The target is a surface-adhesin protein E-like domain-containing protein from Nitrospirota, with this sequence: MLGNKPGLCLLVASLGMLHGVAWAEWMAIDAQFQSHPLQTAYIDPGTIRREGNLVVLSAVIDWKTMQGGRTPTRFYSTKMTKQFDCVEKRVRTLAATDYDHHMGTGEVIGGGVPASEGHWVTIAPGTLNQGLWETACRKG

The binder is a nanobody (VHH), and it starts as: QVQLQESGGGLVQPGGSLRLSCAASGDTFRIFIMGWYRQSPGKQRELVATILSNGLTAHVYSVKGRFTISRENAKNAWYLQMNSLKPEDTGVYYCHALMRDYNDSWGQGTQVTVSS

The two are predicted to dock like this:
């Protein structure tokens, strides 16, 4: 009997147990905070790290149309590392990198913000940053 | 950080014109994309017109040919010229600025009312 099933069953069970972790996917922020119809902002929930009142996460901004100036500065997405203060409702951008394909894939085109210039800014109502903050700082 | 202030709204009859202005102050050199948005009663805020990162302008279909977004770099100001106004154009008009680090700012809005 060619019982090639035992190894496959174990692999299926292992994949099932890793599904939640291995399938950490980009999650779009609430539609009310998606300001520009040609872009969509996403968070990777698997990158959320909490230290006291501070939360760090990765986000991606994905454009339906190519952005930037003339070649080679053209890009379709930007992947960012943002840090949130959940008590003072402030945010700063620690890193931002432009990519020539969607969803932070393809070639790195460049970054728009040096990490040393990540200043804290207040999160105002209705902003993109509020949408990111709601996901970063919401407990339930 | 950028602060935005809209002006130029008001009451106008159908077929009339208005010009909205958005004055920007603060770290305006980092502004990446600008847009004009509107919120009609009972509806979600929607884009009306935008200046994209490559400098090209885009308008939603419902205002194309009637509205024109423009920029005056010397004054750190953006404009929405609204012609052939219709009652469905009634709403609060907001200016929005997106920085290169994707921090964003909204103005407080200016009311546009188009009624016979």
């Amino acid at each position: 009997m060619l019982g090639n099933k035992p190894g496959l069953c174990l692999l299926v069970a292992s994949l099932g147990m890793l599904h939640g972790v291995a399938w950490a996917e980009w999650m779009a922020i609430d539609a009310q905070f998606q300001s520009h119809p040609l872009q969509t902002a996403y968070i990777d929930p698997g990158t959320i790290r909490r230290e006291g009142n501070l939360v760090v996460l990765s986000a991606v901004i994905d454009w339906k149309t190519m952005q930037g100036g003339r070649t080679p500065t053209r890009f379709y997405s930007t992947k960012m590392t943002k840090q949130f203060d959940c008590v003072e409702k402030r945010v700063r951008t620690l890193a931002a990198t432009d990519y020539d394909h969607h969803m932070g894939t393809g070639e790195v085109i460049g970054g728009g913000v040096p990490a040393s210039e990540g200043h804290w800014v207040t999160i105002a109502p209705g902003t993109l940053n509020q949408g990111l903050w709601e996901t970063a700082c919401r407990k339930g | 950080q950028v602060q935005l202030q809209e002006s130029g709204g008001g009451l106008v009859q159908p077929g009339g014109s208005l010009r909205l202005s958005c004055a920007a102050s603060g770290d305006t050199f980092r502004i990446f994309i600008m847009g004009w948005y509107r919120q009609s009663p009972g509806k979600q805020r929607e884009l009306v017109a935008t200046i994209l990162s490559n400098g090209l302008t885009a308008h939603v279909y419902s205002v194309k040919g009637r509205f024109t977004i423009s920029r005056e770099n010397a004054k750190n100001a953006w404009y929405l010229q609204m012609n052939s106004l219709k009652p469905e154009d009634t709403g609060v008009y907001y200016c929005h600025a997106l920085m290169r680090d994707y921090n964003d700012s909204w103005g407080q809005g200016t009311q546009v009312t188009v009624s016979s």

All structures and binding changes here come from computational prediction, not from measurement. Residues are numbered sequentially along each chain, without an antibody numbering scheme.

The site combines strands, loops and the start of a helix. The binder's CDR3 lies against the strands, where its Tyr102 sits among the target's Ile61, Trp63, Thr78 and Met80, and its Arg100 forms a salt bridge with the target's Asp98. Further along CDR3, Asn103 and Asp104 reach the target's helical residues Asn129 and Leu128. In CDR1, Phe32 rests on the target's Phe75 and Ile33 on its Trp63, while in CDR2, Thr50 and Ser53 hydrogen-bond to the target loops carrying His36 and Gln67. The framework takes part too, with binder residues Tyr37, Leu47 and Trp106 meeting the target's Ser35, Pro37 and Gly126, respectively.

Each trial mutates the best design so far, called the parent sequence, and is compared with it.

Trial 1 changes the binder's Phe32 to Tyr, Arg100 to Ser and Tyr102 to Asn, and predicted affinity is much lower. The variant cannot be placed reliably on the target, so only the old contacts can guide us. Serine cannot keep the salt bridge to target Asp98. Asparagine is a small, polar substitute for a tyrosine that lay against the target's Ile61, Met80 and Leu128 and hydrogen-bonded to its Trp63 and Thr78. Either loss could be costly, as could the new hydroxyl near target Phe75, but their effects cannot be separated.

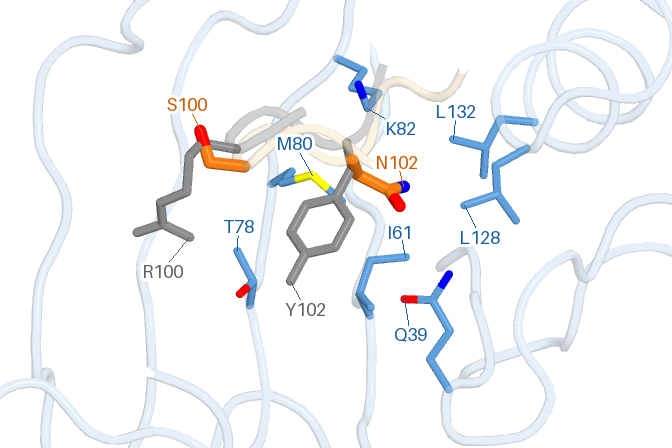
Binder mutations Tyr102 to Asn and Arg100 to Ser, with old side chains in gray, new ones in orange, and target residues including Ile61, Thr78, Met80 and Lys82 in blue. In every panel, a dashed line is a polar contact in that particular model; the text counts only contacts that most of the models share.

Trial 2 pairs Ser53 to Tyr with Asp104 to Gln. Predicted affinity falls sharply, and no dependable pose emerges. In the parent sequence, Ser53 hydrogen-bonds to target Gln67 and the backbone of Gly68, while Asp104 lies against target Thr127 and Leu128 and hydrogen-bonds to the Leu128 backbone. Tyrosine may be too bulky for the first arrangement, and glutamine removes the charge from the second.

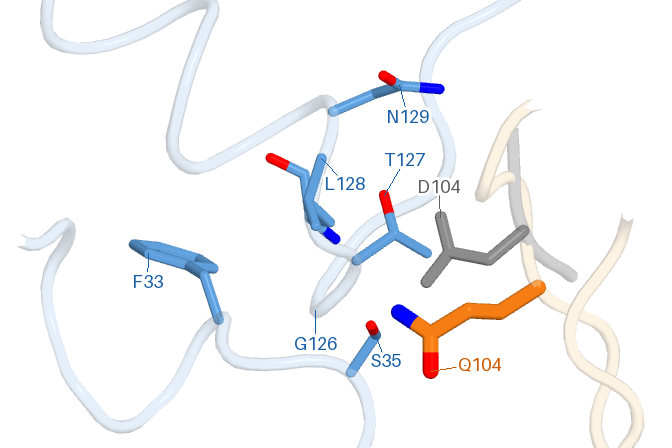
The binder's Asp104 to Gln mutation beside target Ser35, Thr127, Leu128 and Asn129.

In trial 3, Leu52 to Asn and Asn54 to Ile together give lower predicted affinity. Leu52 only grazes the target's His36, Leu38 and Gln67, and asparagine there finds no lasting partner. Position 54 trades a faint contact with target Gly68 for one with Gly69. The clearer losses are indirect: binder Ser53 gives up its hydrogen bonds, and binder Leu98 comes away from target Trp63. Residues with little contact of their own may still help position their neighbors.

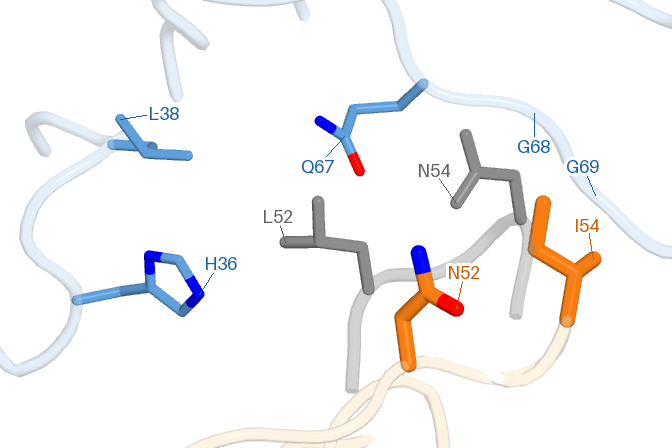
Leu52 to Asn and Asn54 to Ile in the binder, with target His36, Leu38, Gln67, Gly68 and Gly69.

Trial 4 makes the single mutation Asp104 to Thr, and predicted affinity is far lower. The binder has no well-defined placement, and this time one residue is responsible. Aspartate bonds to the backbone of target Leu128 where a loop gives way to a helix. The first turn of a helix typically exposes backbone NH groups that suit a negative charge, so neutral, branched threonine is plausibly a poor substitute.

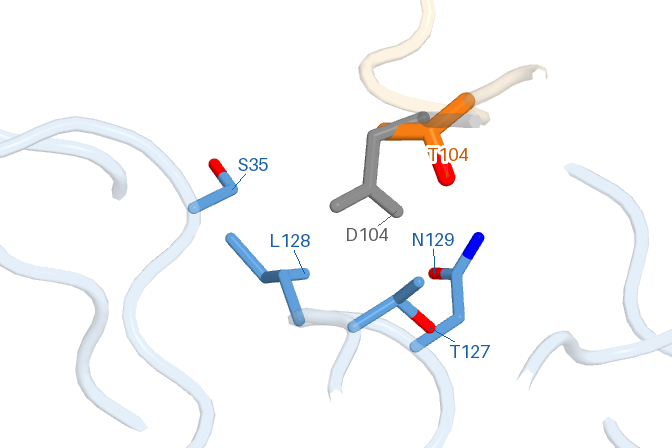
Binder Asp104 to Thr, shown with the target's Ser35 and Thr127 through Asn129.

Trial 5, Asp104 to Ser, lowers predicted affinity, though less severely. The complex is still modelled, but serine only brushes target Thr127 and loses both the packing and the hydrogen bond at Leu128. A short side chain with a hydroxyl apparently cannot do the carboxylate's job.

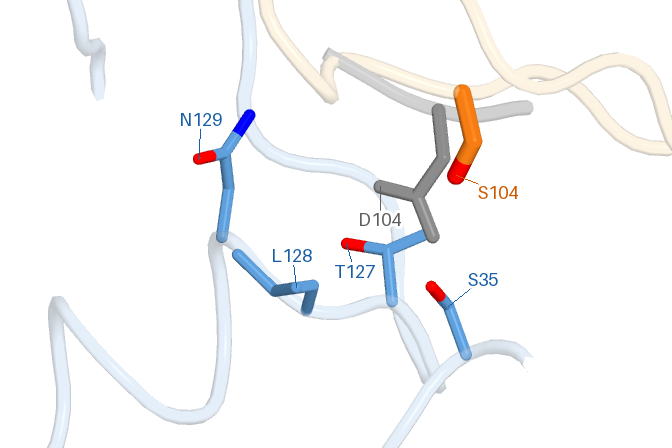
Binder Asp104 to Ser next to target Ser35, Thr127, Leu128 and Asn129.

Trial 6 combines Leu52 to Gln with Asp104 to Thr. The result is much lower predicted affinity, with no trustworthy structure to inspect. Threonine alone has already produced a drop of this kind, presumably by disturbing the bond to target Leu128. Glutamine at 52 does not rescue it, and little else can be learned about that mutation.

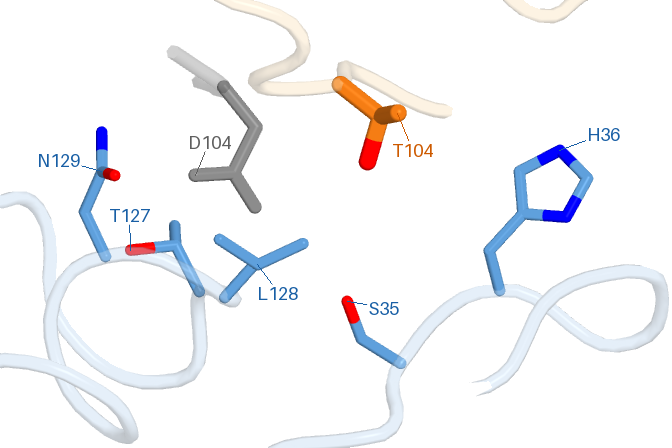
The Asp104 to Thr mutation of this binder variant, with target Ser35, His36, Thr127 and Leu128.

With Phe32 to Leu and Asp104 to Asn, trial 7 has far lower predicted affinity. Its pose is uncertain. Asparagine has nearly the shape of aspartate without the charge, so the result fits the idea that charge matters near target Leu128. It does not prove it, because leucine also removes the aromatic ring that rested on target Phe75.

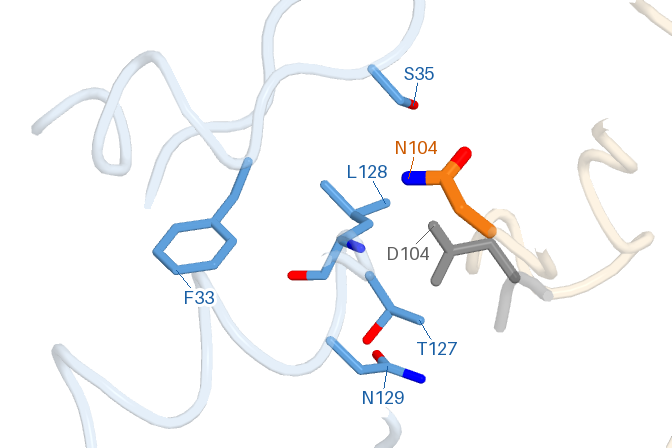
Binder Asp104 to Asn, laid onto the parent sequence's pose near target Phe33, Ser35, Thr127 and Leu128.

Trial 8 changes Phe32 to Trp, leaving predicted affinity about the same. The larger ring keeps target Phe75 and also reaches Trp63, and binder Arg100 now leans on Phe75 as well. In exchange, binder Ser53 loses its hydrogen bond to target Gln67, and binder Asp101 loses its backbone bond to target Lys82 and its packing against Thr93. The gains and losses seem to cancel, and the mutation is not kept.

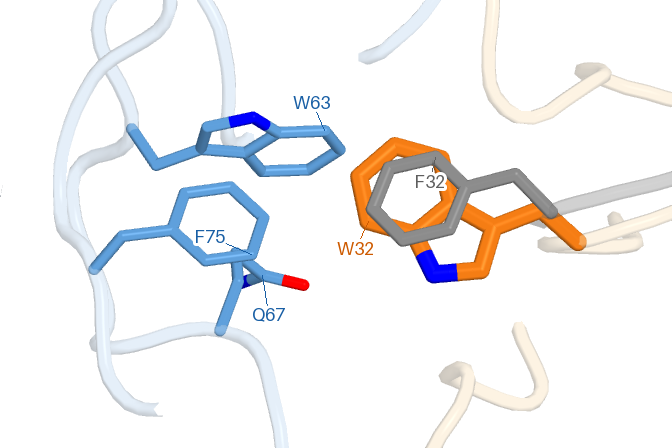
Binder Phe32 to Trp among target Trp63, Gln67 and Phe75.

Trial 9 tries Asp104 to His, and predicted affinity drops steeply. No reliable pose shows where the histidine goes. Its ring is larger than aspartate and carries no negative charge, so it may be a poor partner for the backbone of target Leu128.

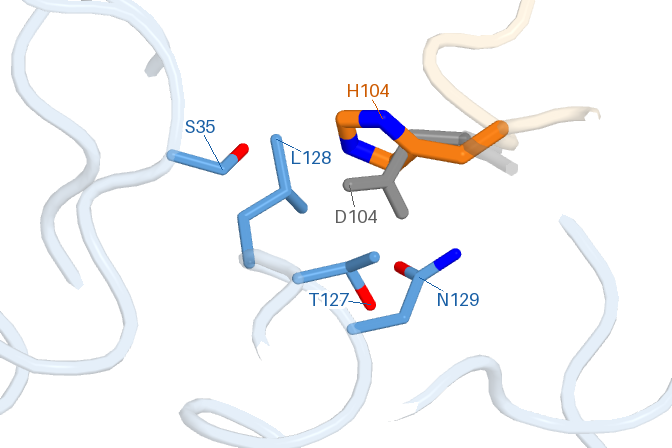
Binder Asp104 to His, with target Ser35, Thr127, Leu128 and Asn129.

Ser53 to Asn, in trial 10, gives lower predicted affinity. Serine's hydrogen bonds to target Gln67 and Gly68 disappear, and asparagine makes no stable contact in their place. Binder Asn103 gains a contact with target Val121, but the binder also loses the packing of Leu98 on target Trp63, the packing of Asp104 on target Leu128, and the bond from Trp106 to target Gly126. A slightly larger residue against this loop may shift how the whole binder sits.

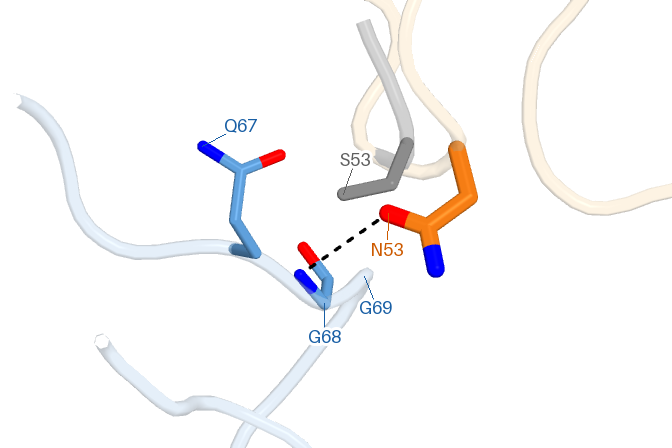
Binder Ser53 to Asn beside target Gln67, Gly68 and Gly69.

Trial 11 brings together Arg30 to Ser, Met99 to Thr and Asp104 to His, and predicted affinity is lower. Positions 30 and 99 have no persistent target contact before or after. Histidine lies against target Ser35, Thr127 and Leu128 and hydrogen-bonds to Ser35, but the bond to the Leu128 backbone is gone, as is the one from binder Trp106 to target Gly126. Histidine can therefore fit here, although the contacts do not explain why it fares less badly with these companions than alone.

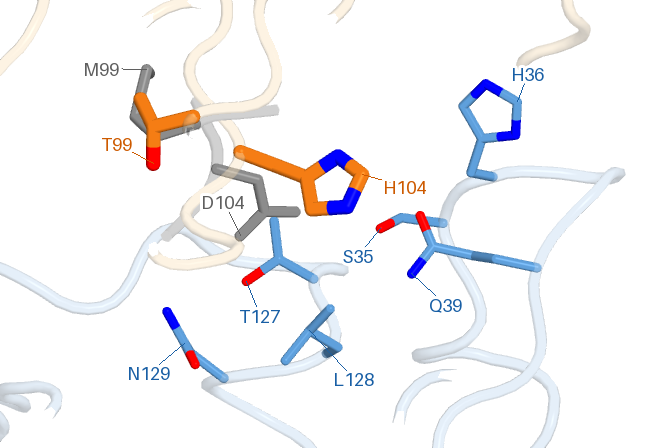
Asp104 to His and Met99 to Thr in the binder, with target Ser35, His36, Gln39, Thr127 and Leu128.

Trial 12 mutates Tyr102 to Lys. Predicted affinity is much lower, and the binder finds no convincing position. Tyrosine offers a broad ring to the largely hydrophobic patch of target Ile61, Trp63, Met80 and Leu128, along with hydrogen bonds to Trp63 and Thr78. Lysine is narrow, flexible and costly to bury. Together with the asparagine of trial 1, this suggests that the patch needs a large, uncharged ring.

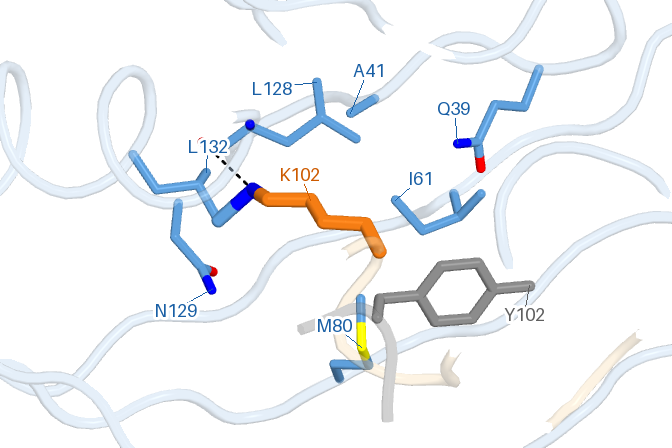
Binder Tyr102 to Lys, with target residues including Gln39, Ile61, Met80 and Leu128.

Trial 13 pairs Leu56 to Arg with Asp104 to Glu, and predicted affinity is higher. Glutamate keeps the negative charge, the contact with target Thr127 and the bond to the Leu128 backbone, and it adds a hydrogen bond to target Ser35. Binder Leu52 also settles against target Leu38. Neither residue at 56 holds a target contact here, which makes glutamate's longer reach the likelier explanation, though no variant isolates it. Both mutations enter the parent sequence.

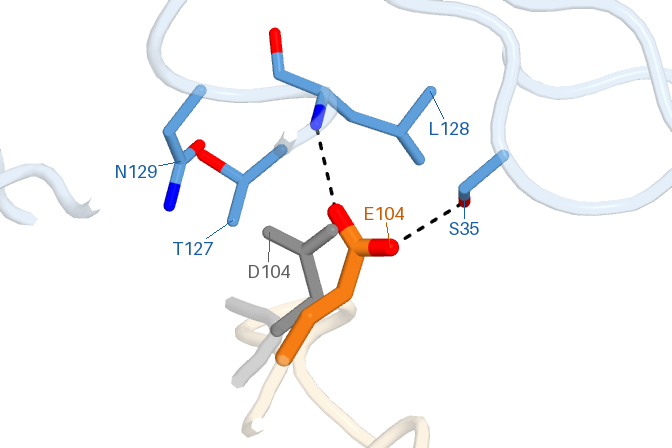
Binder Asp104 to Glu, with target Ser35, Thr127, Leu128 and Asn129.

In trial 14, Leu98 to Ile raises predicted affinity. The binder's leucine lay against target Trp63, whereas isoleucine lies against target His36. The two side chains have the same size and differ in where they branch, so the gain probably reflects shape. Target Trp63 also still has binder Ile33 and Tyr102 as partners. Ile98 is carried forward with Arg56 and Glu104.

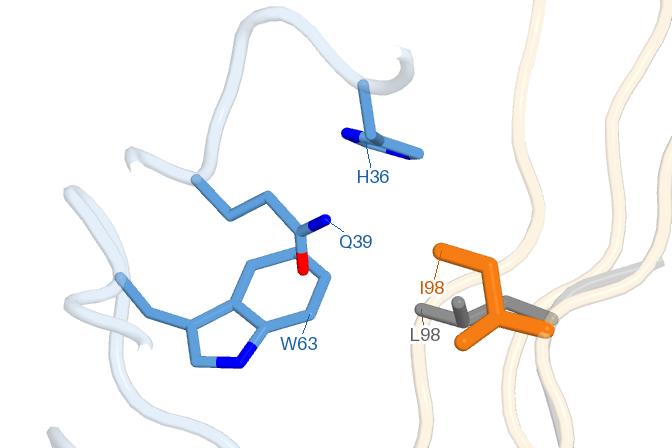
Binder Leu98 to Ile among target His36, Gln39 and Trp63.

Trial 15 changes Asn54 to Asp, and predicted affinity is essentially unchanged. In the current parent sequence, Asn54 hydrogen-bonds to the backbone of target Met66. Aspartate, which lacks the amide's donor group, only skims Met66, Gly68 and Gly69. Binder Arg56 takes up a bond to the Met66 backbone, and binder Asp101 gains packing on target Thr93, which may offset the loss. The parent sequence stays as it is.

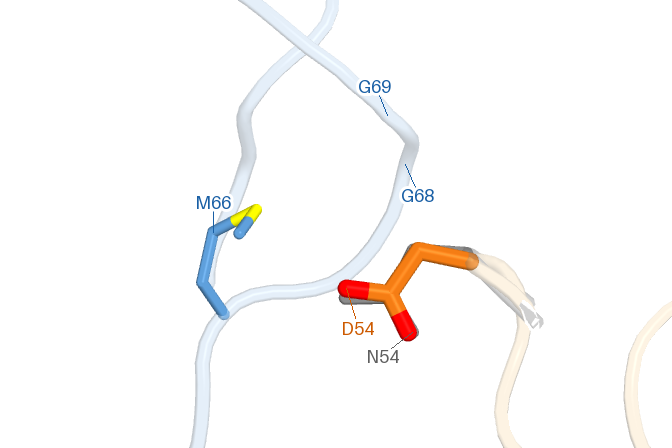
Binder Asn54 to Asp near target Met66, Gly68 and Gly69.

Trial 16 combines Ser53 to Tyr, Ile98 to Thr and Arg100 to Lys, giving far lower predicted affinity. With no credible pose, any of the three could be responsible. Tyrosine puts a large ring where serine bonded to target Gln67 and Gly68, as in trial 2. Threonine offers less hydrophobic surface to target His36. Lysine keeps the positive charge but may not reproduce arginine's geometry against target Asp98.

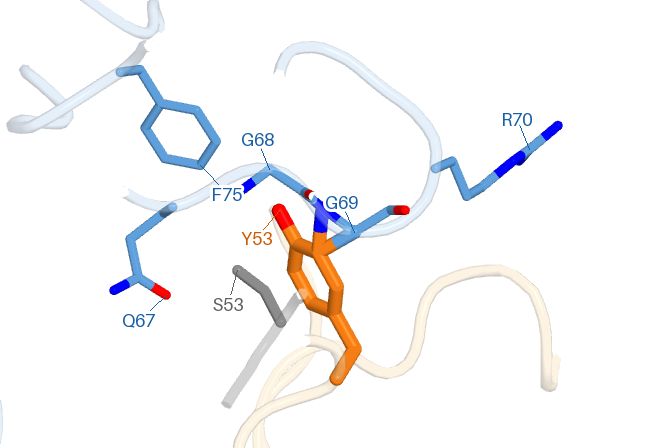
Binder Ser53 to Tyr, with target Gln67 through Arg70 and Phe75.

Trial 17 combines Ile33 to Val, Leu52 to Phe and Asn54 to Asp, giving higher predicted affinity. Valine keeps the contact with target Trp63. Where leucine touched target Leu38, phenylalanine spreads across Trp63, Thr65 and Gln67, and aspartate rests on target Gly69 instead of bonding to Met66. Binder Phe32 gains target Trp63 and Gln67, and binder Arg56 bonds to target Thr65, while Ser53 loses side-chain hydrogen bonds to target Gln67 and Gly68. Fuller aromatic packing around Trp63, perhaps given room by the smaller valine, may outweigh that loss. Asp54 made little difference alone, but no single mutation can be credited, and all three are kept.

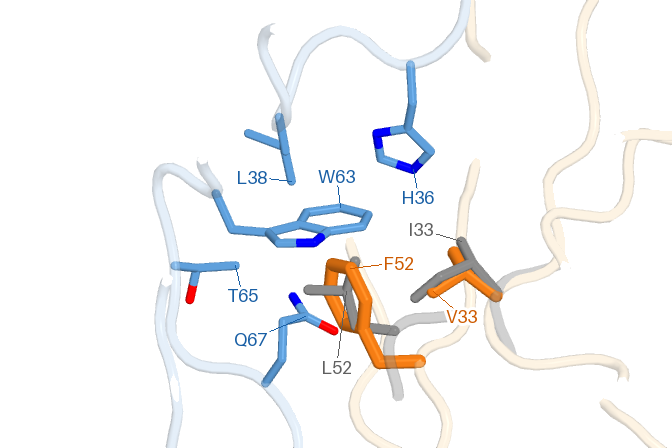
Leu52 to Phe and Ile33 to Val in the binder, with target His36, Leu38, Trp63, Thr65 and Gln67.

That variant is the best design overall, with much higher predicted affinity than the starting nanobody and a confidently modelled interface. It carries Ile33 to Val, Leu52 to Phe, Asn54 to Asp, Leu56 to Arg, Leu98 to Ile and Asp104 to Glu.

Its sequence is: QVQLQESGGGLVQPGGSLRLSCAASGDTFRIFVMGWYRQSPGKQRELVATIFSDGRTAHVYSVKGRFTISRENAKNAWYLQMNSLKPEDTGVYYCHAIMRDYNESWGQGTQVTVSS

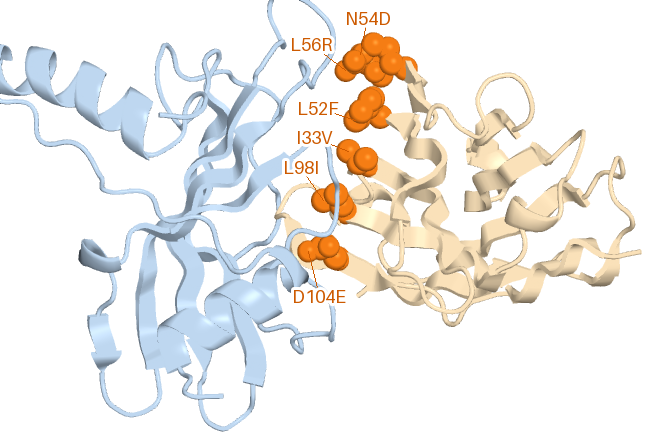
The whole final complex, with the target in pale blue, the binder in pale orange, and side chains that differ from the start as orange spheres.

Against this target, the predictions favor a binder anchored through CDR3. They favor tyrosine at 102, for the hydrophobic patch and hydrogen-bond partners around target Trp63, Thr78 and Met80, and an acidic residue at 104, for the backbone of target Leu128. Glutamate there also reaches target Ser35. Isoleucine is preferred to leucine at binder position 98, beside target His36. The best design retains Arg100 opposite target Asp98, though that residue is never mutated alone, and it keeps the untested framework contacts of Tyr37, Leu47 and Trp106.

Around that anchor, the predictions favor hydrophobic and aromatic packing on target Trp63, supplied jointly by binder Phe32, Val33 and Phe52, with a small serine at 53 beside the target's Gln67 loop. Tryptophan at 32 or aspartate at 54 is tolerated, but neither raises predicted affinity alone. The changes to avoid are larger side chains at 53, lysine or probably any small polar residue at 102, and loss of the negative charge at 104, which accompanies lower predicted affinity every time it is tried.